Designing a nanobody against NADH dehydrogenase [ubiquinone] 1 alpha subcomplex assembly factor 3

The surface this nanobody covers is made of strands and neighbouring helices, with leucines lying among charged side chains. It belongs to NADH dehydrogenase [ubiquinone] 1 alpha subcomplex assembly factor 3 from Rhodospirillales. All structures and binding outcomes here are computed, not measured.

Target sequence: MSLDISPEIPVGRQIIQRYGECRFVISELLYKCPVVVFSNKTNIWDVTLLPNDESILGLIPIILDEGHVDLLLLGCGEVISPLTENIRSEFKKKNIIVENMDTGAACRTFNVLIAEDRRVAAALIPVN

Starting nanobody: QVQLQESGGGLVQAGGSLRLSCKASGIILNFPFMTWYRQAPGKERELVALIFKSGNKLTVDSVKGRFTISRDNVQNTVYLEMNNLKPEDTAVYYCNAFNAEANRFYWGQGTQVTVSS

Folding the sequences together gives this model.
Amino acid sequence: MSLDISPEIPVGRQIIQRYGECRFVISELLYKCPVVVFSNKTNIWDVTLLPNDESILGLIPIILDEGHVDLLLLGCGEVISPLTENIRSEFKKKNIIVENMDTGAACRTFNVLIAEDRRVAAALIPVN
Amino acid sequence: QVQLQESGGGLVQAGGSLRLSCKASGIILNFPFMTWYRQAPGKERELVALIFKSGNKLTVDSVKGRFTISRDNVQNTVYLEMNNLKPEDTAVYYCNAFNAEANRFYWGQGTQVTVSS
């Protein structure tokens, strides 16, 4: 079952409207794959549903290319998964705080922080 | 059932300090983040600071360097340390928690902070 989590968001911002059933609805567009959501656009994240450390570290150049991000929310599936200190350290070297959580929590946290004009991105693995 | 109770508000002179507390009952430690909001008379509620389960923190620019959010998992309490207070910080301060599993926000009753000139 998908969940409607749309708060009131300023015009021009990405809004994660629904998640579940292995998909997202983000600013009225349907995604059936992992994504990286920025304040102004959403990119496909070309990884499996169980990304390894290399796939997670691969987010660094993607985020740096977009710019204006100091917080990454990592929605890593139906339950929270540990994030190694090595991964956190590599992001910290680029001045990016990483918060890993389940995908639903990441979606909701992203919407809250976007509504508050925070410099946040969300990398999300779809869940059922 | 999760309940949040703020305390520590009061009247303080400009330049002064206060420490707000938010004591949580229930299973608050599994929430991905907790937040302090404030609402001044006639204004919308606004985010002040947020603390993740990891201990990482975000603070809005208007209070950066003056306010610090922290948490004590043993006491089940989230704090807002407010320094160098200004009259524009006058507001009711609310603690807020998000339970991802329940898809619910929980709000405290609020605590008044009044900063006099």

Numbering is sequential along each chain, following no antibody scheme. Each candidate carries substitutions in the template, the best binder so far.

1. Say we engineer p.Phe52Asn and p.Phe98Lys into the binder: gain, loss, or no real change in binding? A large predicted loss. In the template, Phe52 of CDR2 rests against target Leu71, Leu73 and Glu99, and Phe98 of CDR3 against target Arg108. The candidate finds no reliable placement. Asparagine probably covers the leucines poorly, and lysine may repel Arg108, but the effects cannot be separated.

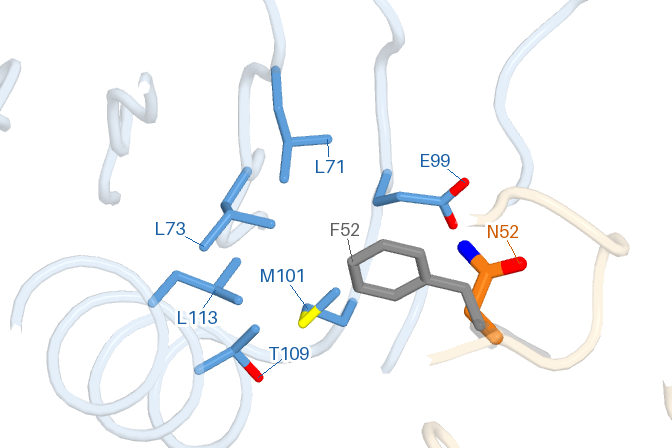
Substitution p.Phe52Asn on the template's pose, with the old side chain gray, the new orange, and target residues including Leu71, Leu73 and Glu99 blue. Each close-up shows one of several predicted models, with close polar atoms joined by dashes; the description keeps to bonds found in a majority of the models.

2. Is p.Pro32Ile with p.Glu101Lys harmful or helpful? Helpful, the prediction says. Pro32 in CDR1 has no steady contact, whereas isoleucine reaches target Met101. Binder position 101 has no lasting partner before or after, so the new hydrophobic pairing is the likelier cause. Both substitutions enter the template.

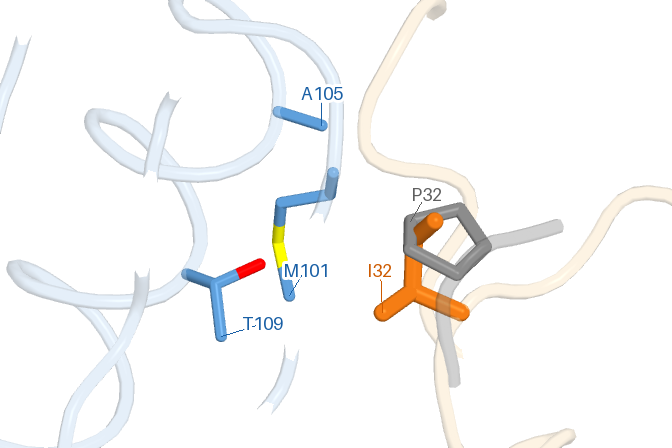
Substitution p.Pro32Ile with target Met101, Ala105 and Thr109.

3. Briefly: p.Phe33Leu plus p.Phe105Gln, and binding? Greatly improved, as modelled. Binder residue 33 trades target Thr109 and Val112 for Leu113, while Gln105 keeps its predecessor's contact with Val112. Binder Leu47 moves from target Glu116 to Asp117, and binder Leu58 and Phe98 gain target Asp70 and Thr109, respectively. Binder Tyr37 loses its hydrogen bond to Glu116, and Asn56 its packing against target Glu99. Removing two bulky rings may let the surfaces settle together better. Both substitutions are kept.

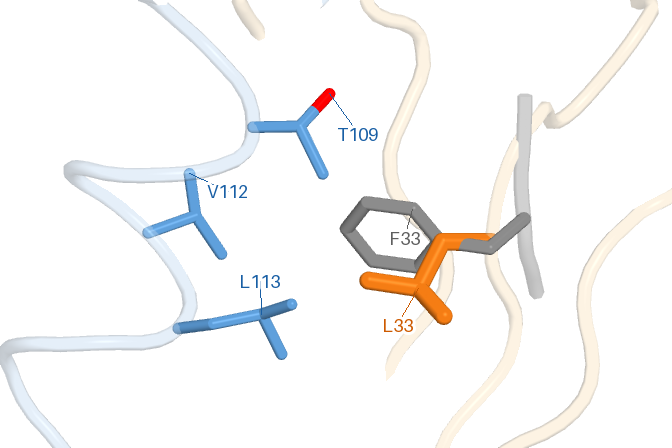
Substitution p.Phe33Leu with target Thr109, Val112 and Leu113.

4. Is a candidate with p.Lys57Thr and p.Ala100Asp likely to gain or lose affinity? It is predicted to gain. Binder residue 100 gives up target Ala105 but keeps its backbone hydrogen bond to target Arg108 and adds a salt bridge there. Binder residue 57 only grazes target Ile97 either way, which points to the charge pair. This becomes the template.

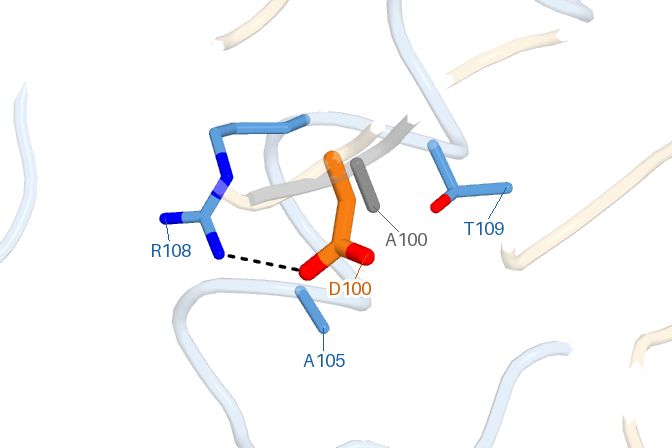
Substitution p.Ala100Asp with target Ala105, Arg108 and Thr109.

5. Say we introduce p.Leu50Met and p.Phe52His: gain, loss, or no real change? A large computed loss. Binder Leu50 originally brushes target Leu71 and Leu113, while Phe52 covers Leu71, Leu73, Glu99 and Met101. The candidate docks differently, with Met50 against target Asn111 and His52 against Ala115 and Glu116, hydrogen bonding to the latter. The more polar ring may fail to hold the hydrophobic patch. The template stands.

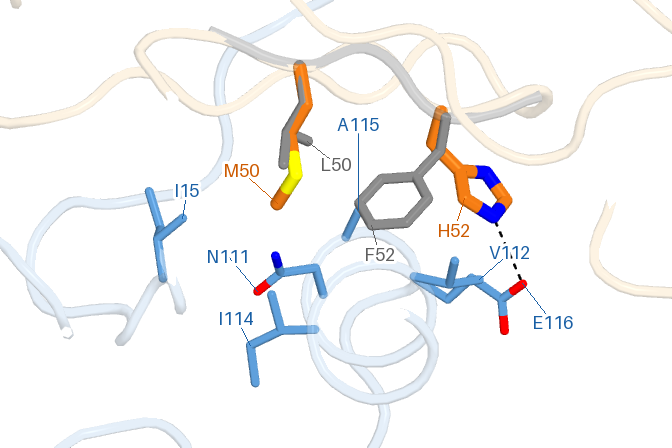
Substitutions p.Phe52His and p.Leu50Met, with the template laid onto the candidate's pose, near target Asn111, Ala115 and Glu116.

6. Is p.Phe52Arg with p.Gln105Ser harmful or helpful? Very harmful, by prediction. No dependable pose emerges to compare contacts. Arginine presumably brings unwelcome charge to the target leucines under Phe52, and serine may be too short to reach target Val112. Neither is kept.

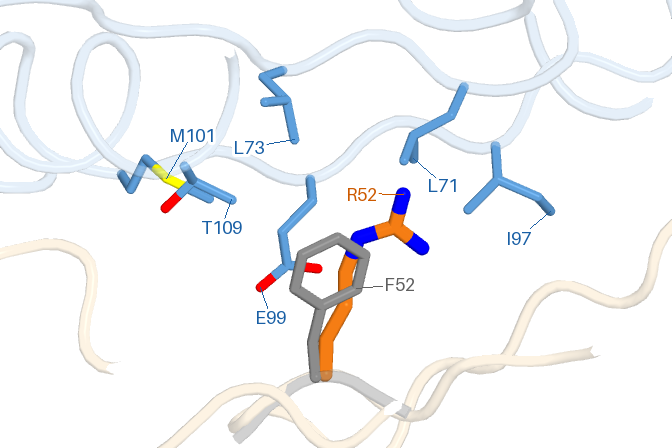
Substitution p.Phe52Arg on the template's pose, with target Leu71, Leu73, Glu99 and Met101.

7. Briefly: p.Leu33Ile plus p.Asn56Gly, and binding? Predicted to be impaired. Isoleucine preserves the contact with target Leu113. Binder Asn56, however, hydrogen bonds to target Glu99 and the backbone of Val98, whereas glycine merely skims Glu99. Losing those bonds is the likely cost, and the template stays.

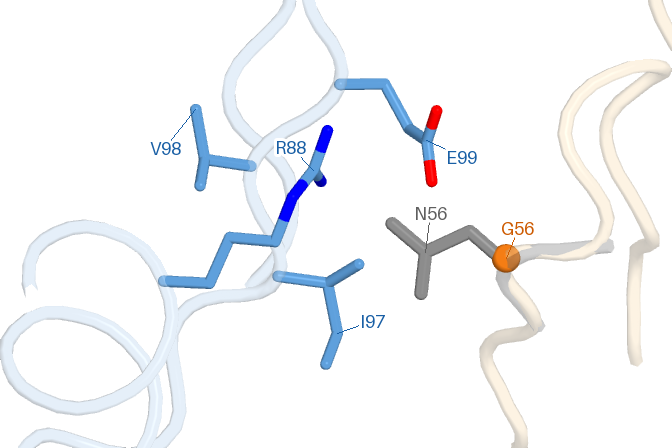
Substitution p.Asn56Gly with target Val98 and Glu99.

8. Are p.Asn56Ser and p.Asn103Thr likely to raise or lower affinity? They are expected to lower it sharply. Serine keeps the hydrogen bond to target Glu99 but misses the Val98 backbone, while binder residue 103 still lies against target Arg108. The missing bond may matter, though contacts do not explain why this pair fares worse than the previous one. Both are dropped.

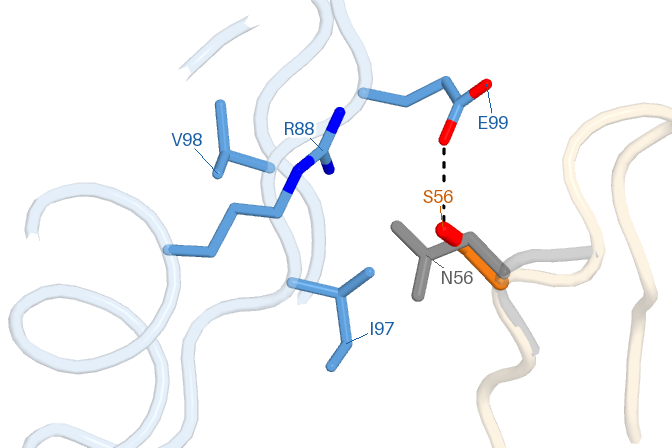
Substitution p.Asn56Ser with target Ile97, Val98 and Glu99.

9. Say we make p.Ile32Met and p.Asn56Glu: gain, loss, or no real change? A large modelled loss. Methionine fails to keep the contact with target Met101, and glutamate leans on target Ile97 without either of asparagine's hydrogen bonds. Binder Asp100 also loses its salt bridge to target Arg108. The damage is plausibly shared, and the template is unchanged.

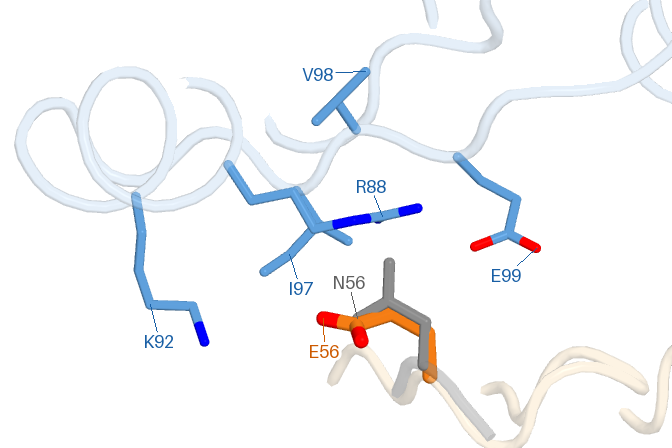
Substitution p.Asn56Glu with target Ile97, Val98 and Glu99.

10. Is p.Ile32Pro with p.Ala102Arg harmful or helpful? Markedly harmful, as computed. Restoring proline forfeits target Met101, and binder Leu47 leaves target Asp117, although Asn56 gains target Ile97. Binder residue 102 has no steady partner in either form. This supports a role for Ile32 without clearing the arginine, and neither substitution is adopted.

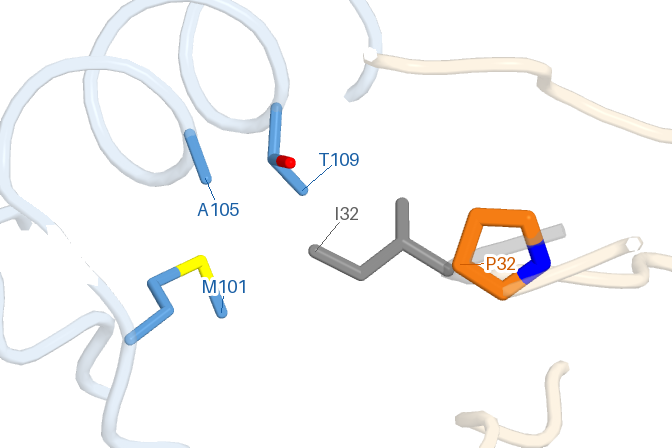
Substitution p.Ile32Pro with target Met101, Ala105 and Thr109.

11. Briefly: p.Ala102Leu plus p.Asn103Asp, and binding? No real effect is predicted. Binder residue 102 still lacks a steady contact, and aspartate lies against target Arg108 as asparagine does, forming no salt bridge. A nearby opposite charge apparently guarantees nothing. The template is retained.

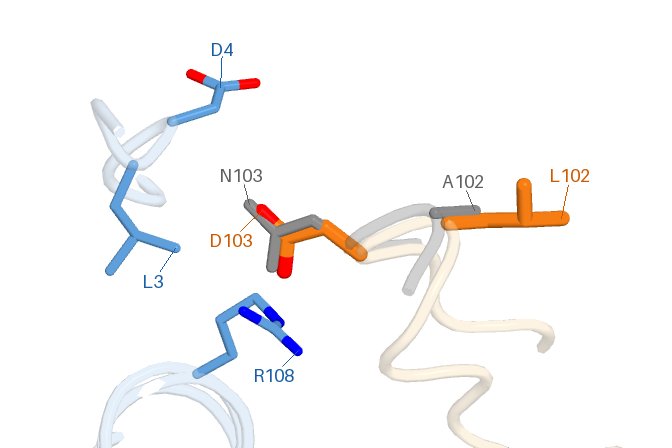
Substitutions p.Asn103Asp and p.Ala102Leu with target Leu3, Asp4 and Arg108.

12. Is a candidate with p.Asn56Asp and p.Asp100Glu likely to gain or lose affinity? It is predicted to lose. Asp56 gains a salt bridge with target Arg88 but, lacking asparagine's donor group, loses both hydrogen bonds and sets a negative charge against target Glu99. Glu100 touches target Ala105 and keeps the backbone bond to Arg108, yet loses the salt bridge, perhaps through its extra length. Neither carries forward.

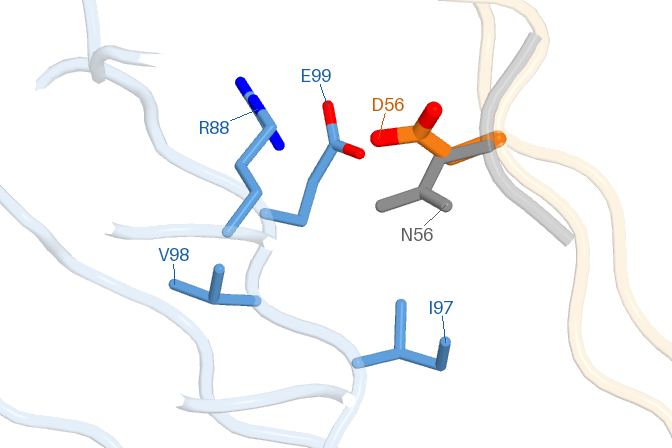
Substitution p.Asn56Asp with target Arg88, Val98 and Glu99.

13. Say we engineer in p.Ile32Asp and p.Leu50Met: gain, loss, or no real change? A heavy predicted loss. Aspartate abandons target Met101, while methionine turns a glancing contact with target Leu113 into a firmer one. The pose shifts: binder Asp100 gains target Ala105, but binder Arg45 loses its salt bridge to Glu116, and Leu58 and Phe98 leave target Ile97 and Thr109, respectively. Either the new charge or the longer side chain could be responsible. The template stays.

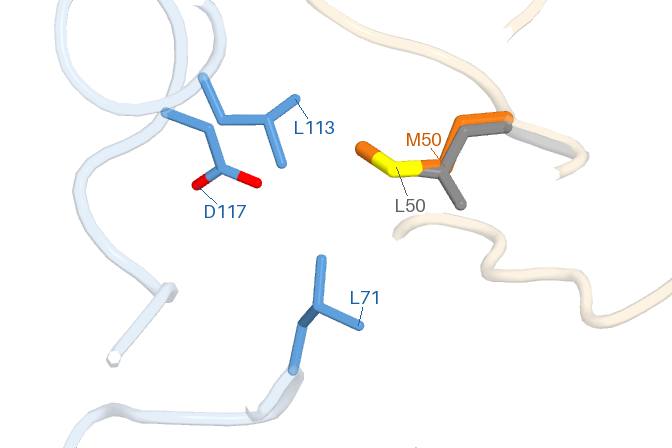
Substitution p.Leu50Met with target Leu71, Leu113 and Asp117.

14. Is p.Leu33Gln with p.Phe52Leu harmful or helpful? Severely harmful, the modelling suggests. The candidate cannot be placed with confidence. Glutamine is probably too polar for target Leu113, and leucine may underfill the patch that the binder's Phe52 covers. Both are discarded.

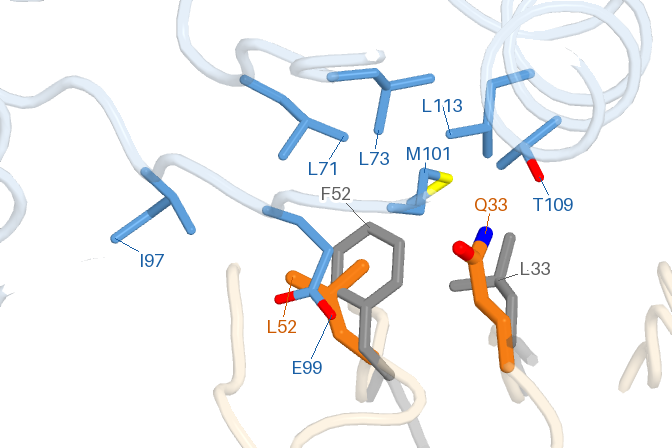
Substitutions p.Phe52Leu and p.Leu33Gln on the template's pose, with target Leu71, Leu73 and Leu113.

15. Briefly: p.Phe52Tyr plus p.Asn103Thr, and binding? Greatly impaired, by prediction. No trustworthy pose remains to show what becomes of the contacts with the target's leucine patch and Arg108. Tyrosine's hydroxyl may be hard to bury, but Thr103 also features in candidate 8 and could share the blame. The template holds.

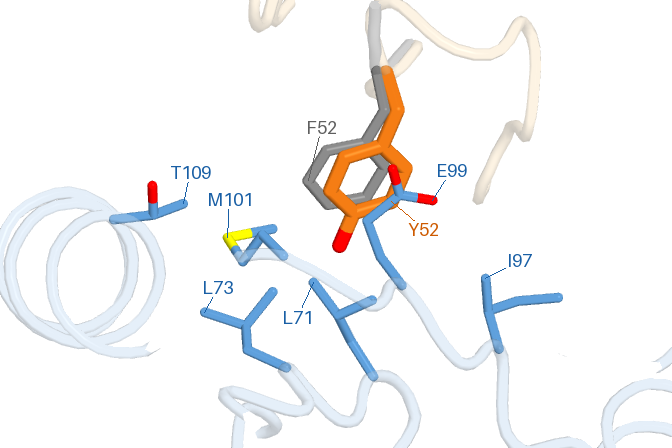
Substitution p.Phe52Tyr on the template's pose, with target Leu71, Leu73, Glu99 and Met101.

The best design overall is candidate 4, carrying p.Pro32Ile, p.Phe33Leu, p.Lys57Thr, p.Ala100Asp, p.Glu101Lys and p.Phe105Gln. Its interface is confidently modelled, and it is predicted to bind far better than the start.

Final sequence: QVQLQESGGGLVQAGGSLRLSCKASGIILNFILMTWYRQAPGKERELVALIFKSGNTLTVDSVKGRFTISRDNVQNTVYLEMNNLKPEDTAVYYCNAFNDKANRQYWGQGTQVTVSS

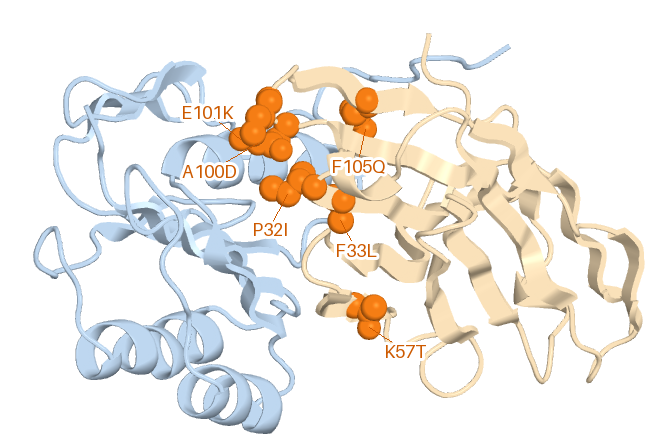
The final complex, with the target pale blue, the binder pale orange, and side chains that differ from the start as orange spheres.

On this target, the predictions favor a hydrophobic centre: binder Phe52 over target Leu71, Leu73 and Met101, with aliphatic Ile32 on Met101 and Leu33 on Leu113. Around it they favor closely fitted polar groups, namely a neutral amide at binder position 56 for target Val98 and Glu99, and a short acid at position 100 for target Arg108. Binder Phe98 and Gln105 cover the helix around target Val112, and framework Arg45 pairs with target Glu116. Because substitutions come in pairs, individual roles remain inferences. Still, the predictions argue against replacing Phe52, even with another aromatic, against changing Asn56, and against proline, methionine or aspartate at position 32.